The target was a cysteine-rich VLP domain-containing protein from Eubacteriales.

Target sequence: MISLLSSHLEDCSTPQYFCFSVRCEVCGEYWYSSSIPFSKAVQAAQCREKKELYDAIYQREKQRAREAAGQEARERFSQCPVCRRLVCDACFLICDEMDLCRECAARMKEPGEPVAP

Starting binder sequence: SLYIEFAAYLRELGIRRVMERIEAVLRAEIARLGMSPEEKEHKVRRQRISIKQRLIEILMPEFLEELARQ

In silico complex, binder last:
């Protein structure tokens, strides 16, 4: 799960904040992580002499933000055990036997309820 | 087909009944948290999914691999 989520996090960050997105592979909708401000955004914009320092801080904080975004995404996405796609709560069904994405559940004629409406 | 056999095996193991009991415990634990009823229900559902997936991975990992190949 964690390596799958890492490959699905797309970088949406700016010089001012960190943000990542995940696309549901069934419905195609995007989920966005909580934005985390870059702690040195003002200083970095004002001081070009220390560009290498602020770039290093930026990349270190981005890595931490990516890890946090991955943890958030675990609460919103599941991997379907049949098709292996990463799907959002609206597209993942809680069923009697296996929990499946809505497309695989339909193929197997397995009734279920979505995780979130 | 393979899904039908796997579903029958899960039924023989009593996974539905095990998960009903686990869900009851989760609801009791989550009921004590300071969050809205909607957030509590979502948390119950997310944890139920996670536990069930881990049980299946432990019990029959080779079936999951075969299903993925179908």
């Amino acid at each position: 799960m964690i390596s799958l989520l890492s490959s699905h996090l797309e970088d949406c960050s700016t010089p001012q904040y960190f943000c990542f997105s995940v696309r549901c592979e069934v419905c195609g909708e995007y989920w966005y992580s909580s934005s985390i401000p870059f702690s040195k955004a003002v200083q970095a914009a004002q001081c070009r002499e220390k560009k290498e320092l602020y770039d290093a801080i930026y990349q270190r904080e981005k890595q931490r933000a990516r890890e946090a975004a991955g943890q958030e995404a675990r609460e919103r996405f599941s991997q379907c055990p049949v098709c292996r796609r990463l799907v959002c709560d609206a597209c993942f069904l809680i069923c009697d036997e296996m929990d499946l994405c809505r497309e695989c559940a339909a193929r197997m004629k397995e009734p279920g309820e979505p995780v979130a409406p | 087909s393979l899904y039908i056999e796997f579903a029958a095996y899960l039924r023989e193991l009593g996974i539905r009944r095990v998960m009903e009991r686990i869900e009851a415990v989760l609801r009791a634990e989550i009921a004590r948290l300071g969050m809205s009823p909607e957030e509590k229900e979502h948390k119950v559902r997310r944890q139920r999914i996670s536990i069930k997936q881990r049980l299946i991975e432990i019990l029959m990992p080779e079936f999951l691999e075969e299903l993925a190949r179908q």

All structures and binding effects described here were predicted by computation, and none was measured in a laboratory.

The first variant put Tyr3Asn/Arg46Tyr into the starting binder, and predicted affinity decreased. Binder Tyr3 had rested against target Met98, Leu100 and Met108 and hydrogen-bonded to Glu110, whereas the small, polar Asn3 found no lasting partner. Binder Arg46 had formed a salt bridge with target Asp89 and hydrogen bonds to Ser78 and the backbone of Arg74 and Phe77. Tyrosine occupied the same site and made backbone hydrogen bonds, but could not supply the charge. Either loss may have mattered.

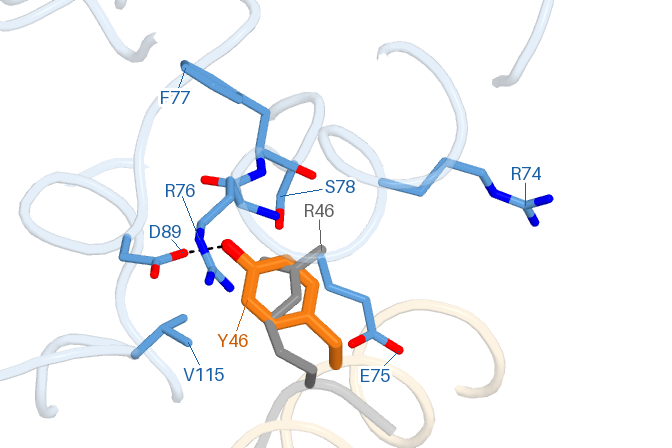
Arg46Tyr near target Arg74, Phe77, Ser78 and Asp89, with the old side chain in gray, the new one in orange and target residues in blue. Each close-up shows one of several predicted models, with close polar atoms joined by dashes; the discussion ignores those that don't recur across predictions.

Ile56Ser/Ala68Leu also decreased predicted affinity relative to the starting design, which remained the current lead. Binder Ile56 had only grazed target Met98, and Ala68 had lain against target Arg84. Neither replacement held a steady contact, the binder shifted on the target, and its Tyr3 lost target Leu100, Met108 and Glu110. One of the original residues may have helped to seat the binder.

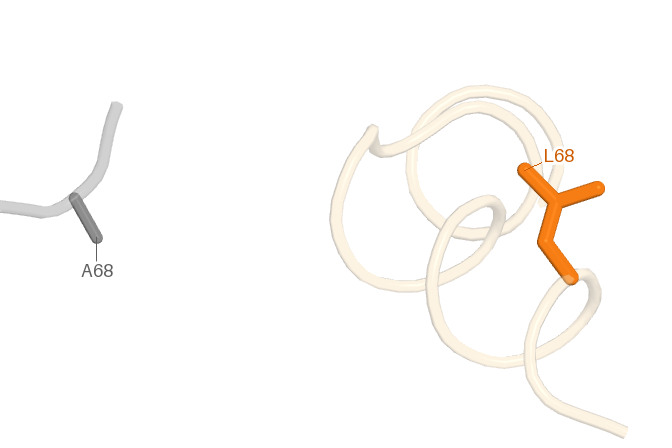
Ala68Leu, with the old binder superimposed on the new pose and no target residue near enough to draw.

With Lys52Asn/Ala68Tyr, predicted affinity was essentially unchanged, and the pair was not kept. Binder Lys52 had hydrogen-bonded to the backbone of target Cys95, Asp96 and Glu97 and formed a salt bridge with Asp99. Asn52 gave up the salt bridge but still bonded to this loop's backbone, at Glu97 and Asp99. Tyr68 stayed against target Arg84 and added a hydrogen bond to the Pro81 backbone. A neutral donor may have been adequate at position 52, or the tyrosine may have offset a loss.

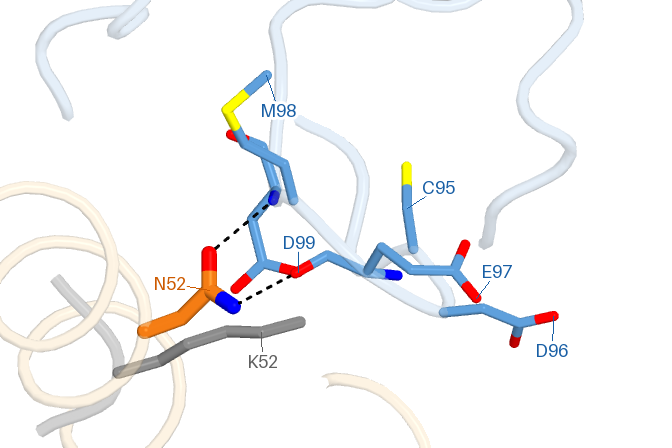
Lys52Asn beside target residues Cys95 through Asp99.

Predicted affinity decreased sharply for Arg46Phe/Ile49Trp. The variant could not be placed reliably on the target, so its contacts were unknown. In the current lead, binder Ile49 sat in a hydrophobic patch formed by target Phe92, Ile94 and Val115. Tryptophan may have been too bulky there, while phenylalanine had no way to reproduce the polar interactions of the binder's Arg46.

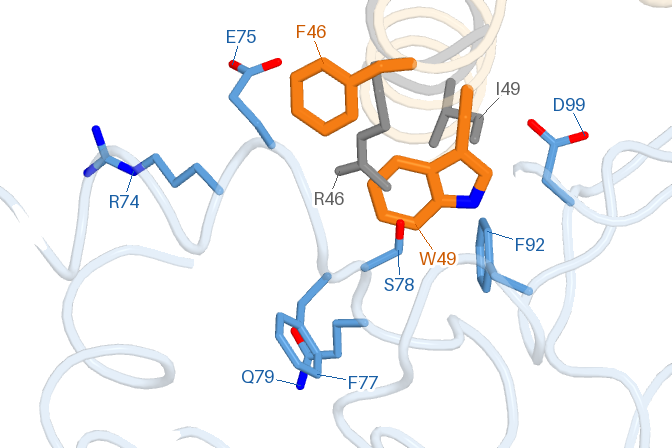
Arg46Phe/Ile49Trp superimposed on the earlier design's pose, with target residues including Phe77, Ser78, Phe92 and Asp99.

Phe6Leu/Arg46Asn brought a decrease in predicted affinity. Binder Leu6 touched target Met98, as the phenylalanine had. The shorter, neutral Asn46 reached only target Glu75, leaving behind Arg74, Phe77, Ser78 and the salt bridge to Asp89. That made position 46 the likelier cause, although the two mutations were not separated.

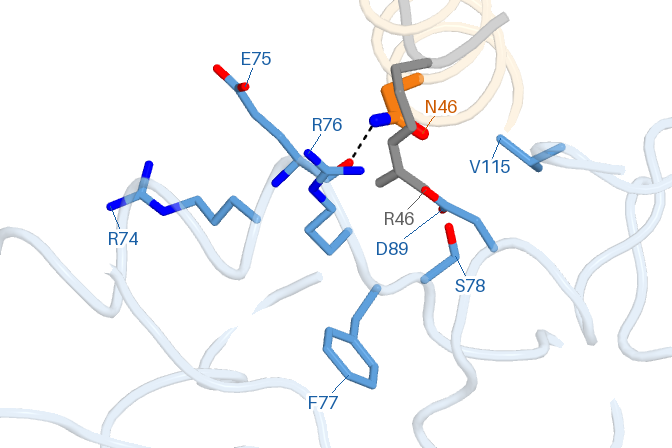
Arg46Asn among target Arg74, Glu75, Phe77, Ser78 and Asp89.

When Ile49Ala/Ala68Met was introduced, predicted affinity decreased. Binder Ala49 made only glancing contact with target Val115 and no longer reached Phe92 or Ile94. Met68 formed a backbone hydrogen bond with target Arg84. A methyl group probably covered too little of the hydrophobic patch, a loss that the new bond apparently did not repay.

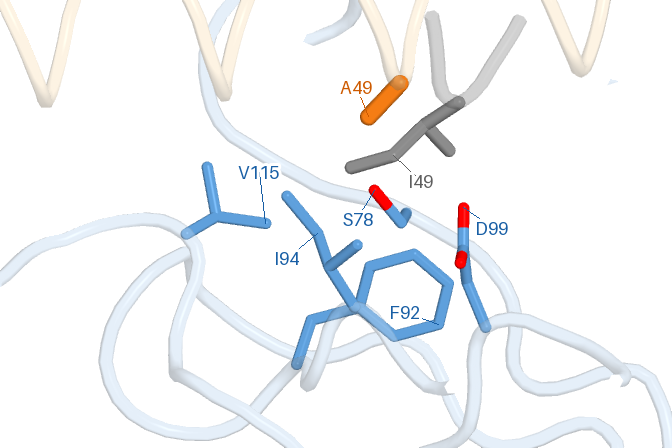
Ile49Ala with target Phe92, Ile94 and Val115.

Tyr3Val/Arg46Asn produced a large decrease in predicted affinity. Binder Asn46 again engaged only target Glu75. Val3 kept hydrophobic contact with target Met98 and Met108, but lost Leu100 and had no hydroxyl to offer Glu110. Since Arg46Asn had cost less alongside Phe6Leu, valine at position 3 appeared to be the less tolerated of its two partners.

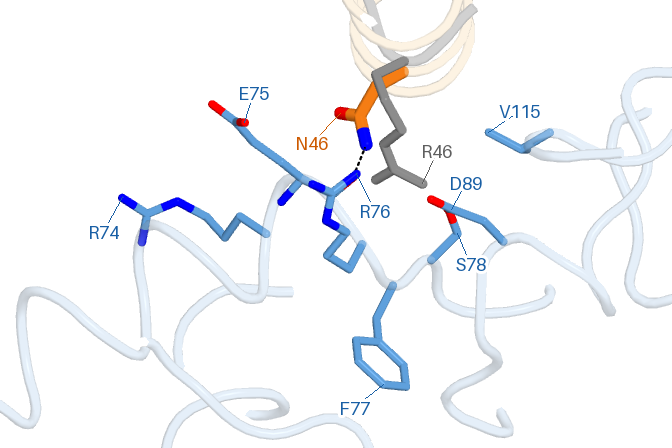
Arg46Asn beside target residues Arg74 through Ser78, Asp89 and Val115.

For Ile4Val/Arg45Lys, predicted affinity increased. Binder position 4 had no stable target contact before or after. Lys45 preserved the arginine's packing against target Ile94 and Val115 and its hydrogen bond to the Val115 backbone, while exchanging a bond to the Pro114 backbone for a salt bridge with Glu113. Lysine plausibly suited the site because its hydrocarbon stem could lie on the nonpolar residues as its amine met the acid, though an indirect effect of Val4 could not be excluded. This variant became the current lead, and both mutations were carried forward.

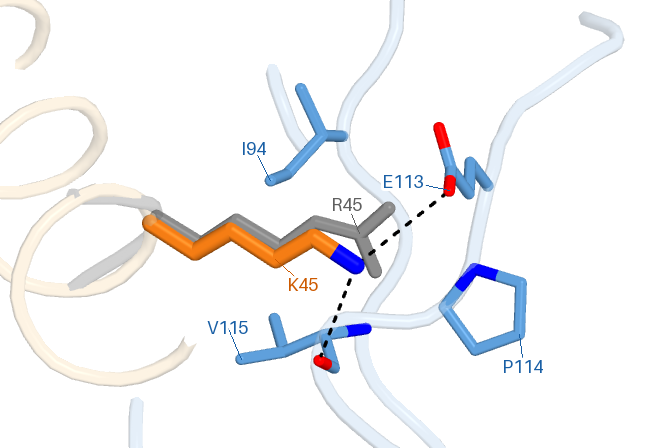
Arg45Lys with target Ile94, Glu113, Pro114 and Val115.

On that background, Leu10Thr/Lys45His decreased predicted affinity steeply. Binder His45 retained contact with target Ile94 and the bond to the Val115 backbone, but lost the Val115 packing and the Glu113 salt bridge, consistent with a shorter, mostly uncharged side chain. Binder Leu10 had leaned on target Glu97 and Met98, whereas Thr10 only hydrogen-bonded to Glu97. Reduced nonpolar contact at both sites may have compounded the loss of charge.

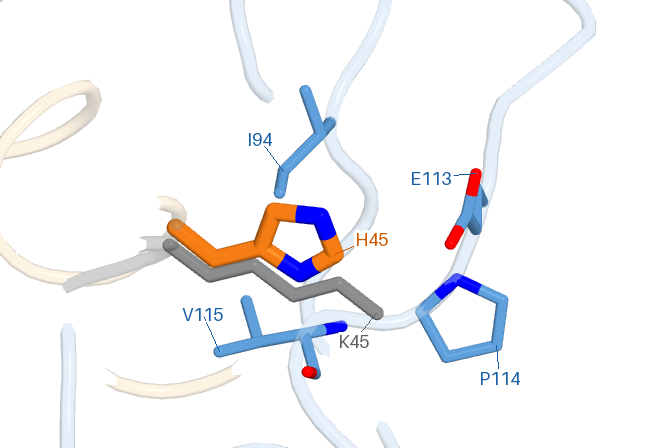
Lys45His next to target Ile94, Glu113, Pro114 and Val115.

A large decrease in predicted affinity followed Lys52Glu/Phe63Asp. Binder Glu52 placed a negative charge beside target Asp99, the lysine's former salt-bridge partner, and could not donate hydrogen bonds to the backbone of Cys95 and Glu97. Asp63 lost the contact that the binder's Phe63 had made with target Met98. Both mutations added negative charge to a binder facing an acidic loop, so repulsion was a likely contributor.

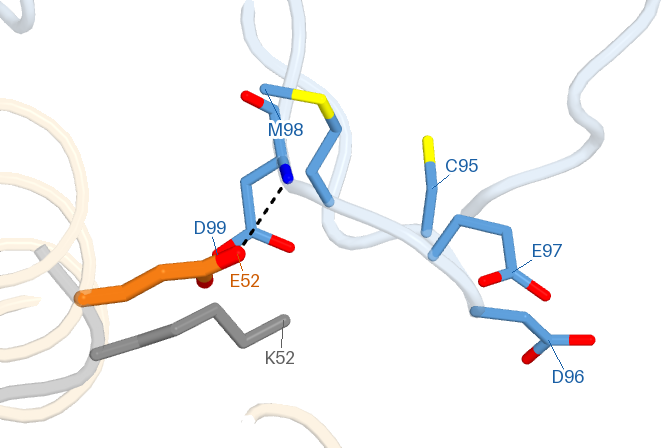
Lys52Glu with target Cys95, Asp96, Glu97, Met98 and Asp99.

His42Tyr/Arg46His decreased predicted affinity. Binder His42 had hydrogen-bonded to target Arg76, Asp89 and the Glu75 backbone, while Tyr42 merely rested against Arg76 and Ala116. Binder His46 still reached target Asp89, but through a hydrogen bond in place of a salt bridge, and it lost the bond to Ser78. Together the changes seemed to weaken the polar network around Asp89.

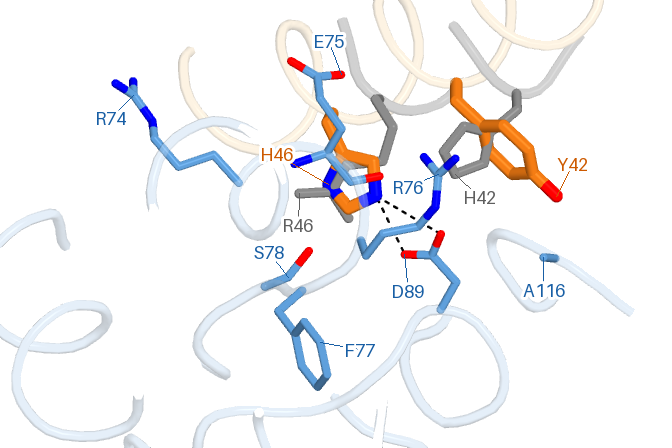
His42Tyr/Arg46His near target Glu75, Arg76, Ser78, Asp89 and Ala116.

Arg46Lys/Arg48Tyr left predicted affinity about level, so the current lead stayed in place. Binder Lys46 lost the bond to the target's Arg74 backbone but kept the Asp89 salt bridge and the hydrogen bonds to Ser78 and the Phe77 backbone. Tyr48 lay against target Ile94, just as the arginine had. This suggested that a long, positively charged side chain could do most of the work at position 46, and that position 48 could accept a ring.

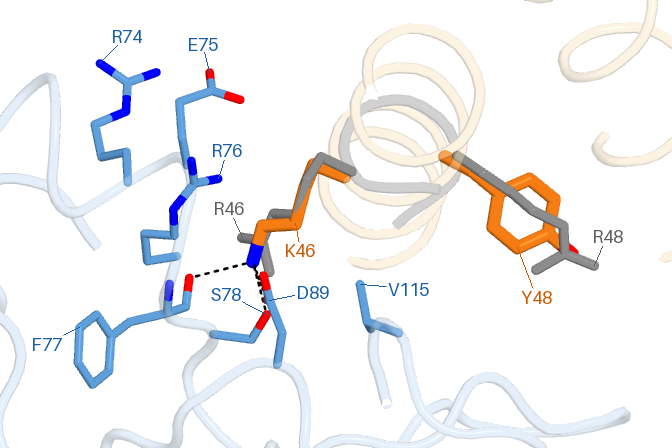
The Arg46Lys/Arg48Tyr variant, with target Arg74, Phe77, Ser78 and Asp89 among the residues drawn.

Predicted affinity increased with Arg16Lys/Arg48His. Binder Lys16 maintained the packing and salt bridge with target Asp96, and His48 maintained the contact with target Ile94, so the direct contacts did not explain the gain. Elsewhere, binder Phe6 met target Met98, and binder Lys45 and Arg46 added hydrogen bonds to the backbone of target Pro114 and Glu75, respectively. Binder Tyr3, however, lost target Glu110, and binder Leu10 lost target Met98. Both mutations joined Ile4Val/Arg45Lys in the current lead.

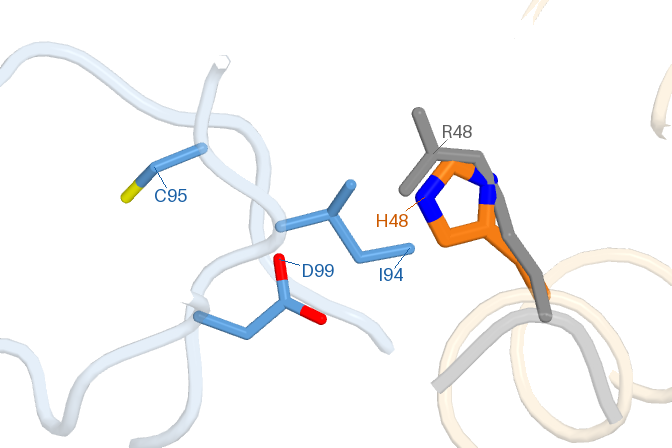
Arg48His beside target Ile94, Cys95 and Asp99.

Compared with this updated lead, Tyr3Trp/Arg46Lys showed decreased predicted affinity. Binder Trp3 stayed on target Met98 and exchanged Val82 for Met108 and Glu110. Lys46 held the salt bridge with target Asp89 but lost the backbone bonds to Arg74 and Glu75, which arginine's broader head group had reached. The binder's Lys45 also lost its salt bridge to target Glu113, and its Ile49 slipped off target Val115. Because Lys46 had been tolerated earlier, the tryptophan or the changed background may have been responsible.

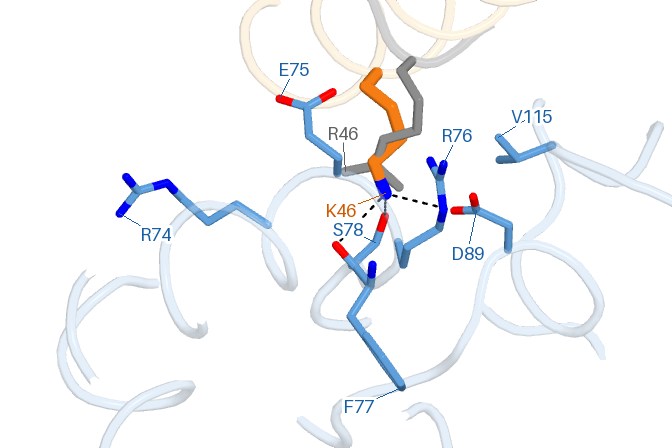
Arg46Lys with target Arg74, Glu75, Phe77, Ser78 and Asp89.

Arg46Lys/Ile56Asn decreased predicted affinity sharply. Binder Lys46 made the same contacts as in the preceding variant. At position 56, a faint contact with target Met98 became an equally faint one with Glu97, while binder Tyr3, Phe6 and Leu10 lost their respective contacts with target Val82, Met98 and Glu97. The milder results of the other Lys46 variants pointed toward Asn56, which may have disturbed how the binder's first helix was held against the target.

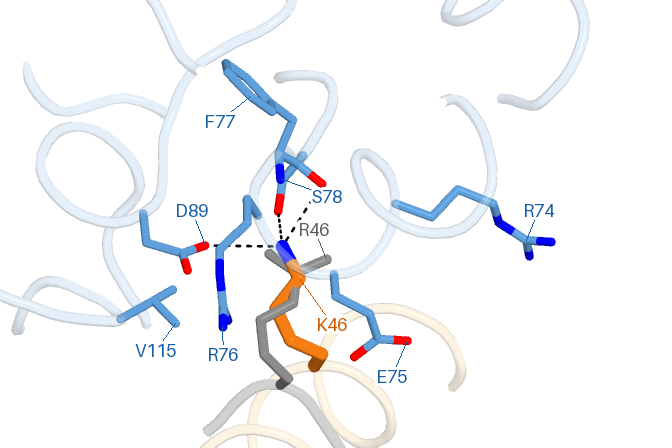
Arg46Lys alongside target residues Arg74 through Ser78 and Asp89.

With Ala7Ile/Ile56Asn, the decrease in predicted affinity was again large. Binder Ala7 had brushed target Glu97, and Ile7 made no persistent contact. Asn56 gained a hydrogen bond to the target's Glu97 backbone, yet the same contacts of binder Tyr3, Phe6 and Leu10 disappeared. The repeated pattern suggested that the hydrophobic Ile56 had a supporting role that a new hydrogen bond could not replace.

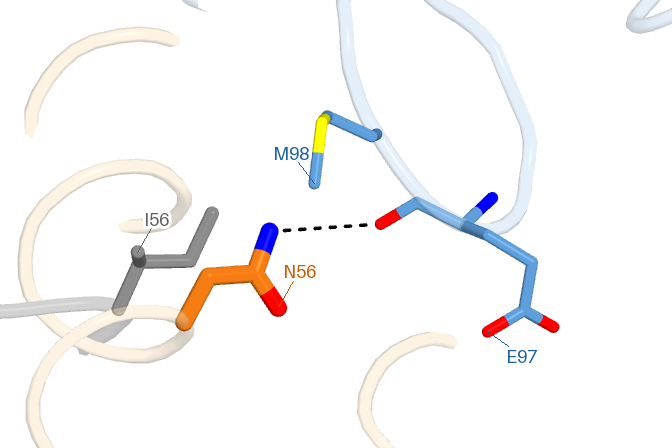
Ile56Asn near target Glu97 and Met98.

Predicted affinity decreased greatly for Tyr3Trp/Ile56Asn. Binder Trp3 had no steady partner in place of target Val82 and Met98, and Asn56 scarcely reached target Glu97. Binder Phe6 lost target Met98, and binder Leu10 and Arg11 no longer packed against target Glu97. Tryptophan had reached the target when Ile56 was present, which supported the idea that position 56 helped to place the first helix, although Ile56Asn was never tested alone.

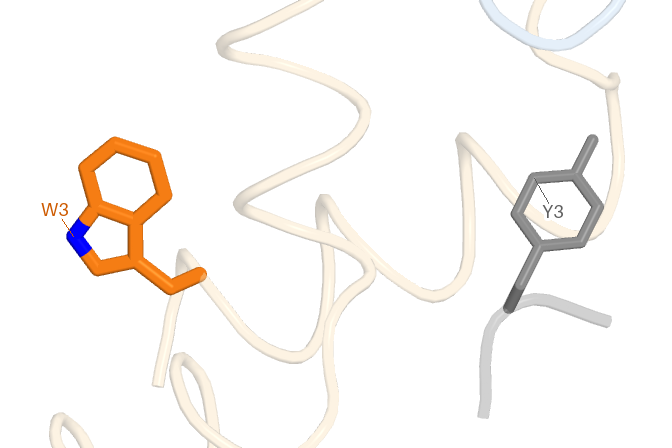
Tyr3Trp, with the old binder overlaid on the new pose and no target residue within drawing range.

Tyr3Arg/His42Tyr gave a steep decrease in predicted affinity. The charged Arg3 of the binder did not hold on to the nonpolar target residues Val82 and Met98, and contacts from binder Phe6, Leu10 and Arg11 were also lost. Target Met98 instead lay against binder Ile56, Phe63 and Leu64. Tyr42 kept a hydrogen bond to target Asp89 and added others to Arg76 and the Glu75 backbone. The losses along the first helix looked like the stronger explanation, but the earlier Tyr42 variant had also fared poorly, so both mutations may have contributed.

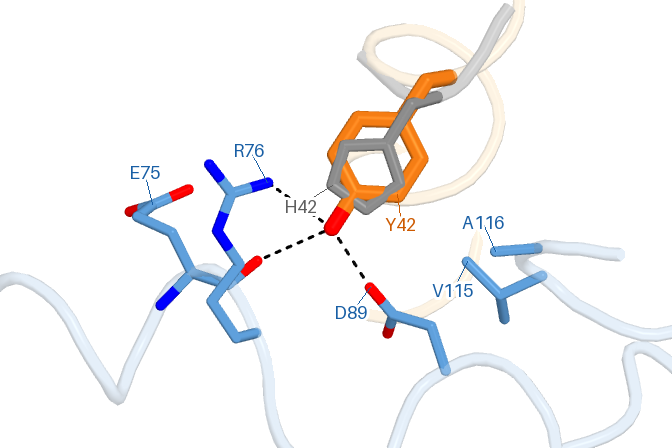
His42Tyr among target Glu75, Arg76, Asp89, Val115 and Ala116.

The best design overall carried Ile4Val/Arg16Lys/Arg45Lys/Arg48His, and its predicted affinity was higher than that of the starting binder.

Final binder sequence: SLYVEFAAYLRELGIKRVMERIEAVLRAEIARLGMSPEEKEHKVKRQHISIKQRLIEILMPEFLEELARQ

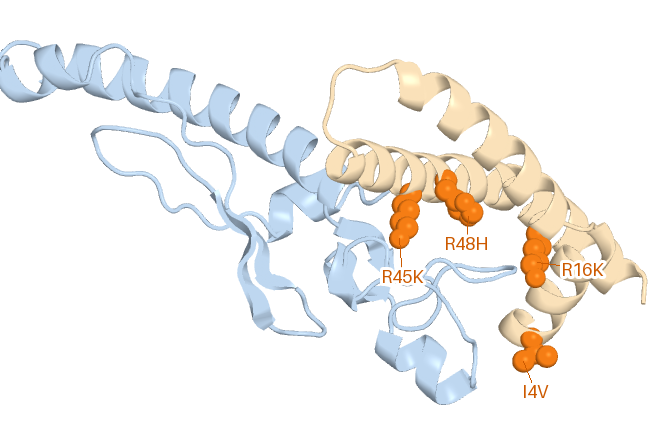
The whole final complex, with the target in pale blue, the binder in pale orange and the side chains that differ from the start as orange spheres.

The predictions favored a binder whose third helix presented positive charges around a hydrophobic center. Binder Ile49 supplied that center against target Phe92, Ile94 and Val115, with His48 also on Ile94. Position 46 did best with a long, positive hydrogen-bond donor for target Asp89, Ser78 and the nearby backbone, with arginine making the fuller network and lysine tolerated in one pairing. Binder His42 also bonded to target Asp89. Lysine was favored at position 45, where it reached target Glu113, and binder Lys52 paired with target Asp99, although asparagine was tolerated there alongside Ala68Tyr. On the other helices, the favored design set binder Tyr3 and Phe6 on target Met98, binder Leu10, Arg11 and Ile15 on target Glu97, and binder Lys16 on target Asp96.

The predictions disfavored binders with a neutral residue at position 46, an acid at 52, histidine at 45, tyrosine at 42, a much smaller or larger side chain at 49, or any of the tested replacements for Tyr3. They also disfavored polar replacements for Ile56, despite how little that residue touched the target. Every variant changed two residues at once, so each of these single-position preferences remained an inference.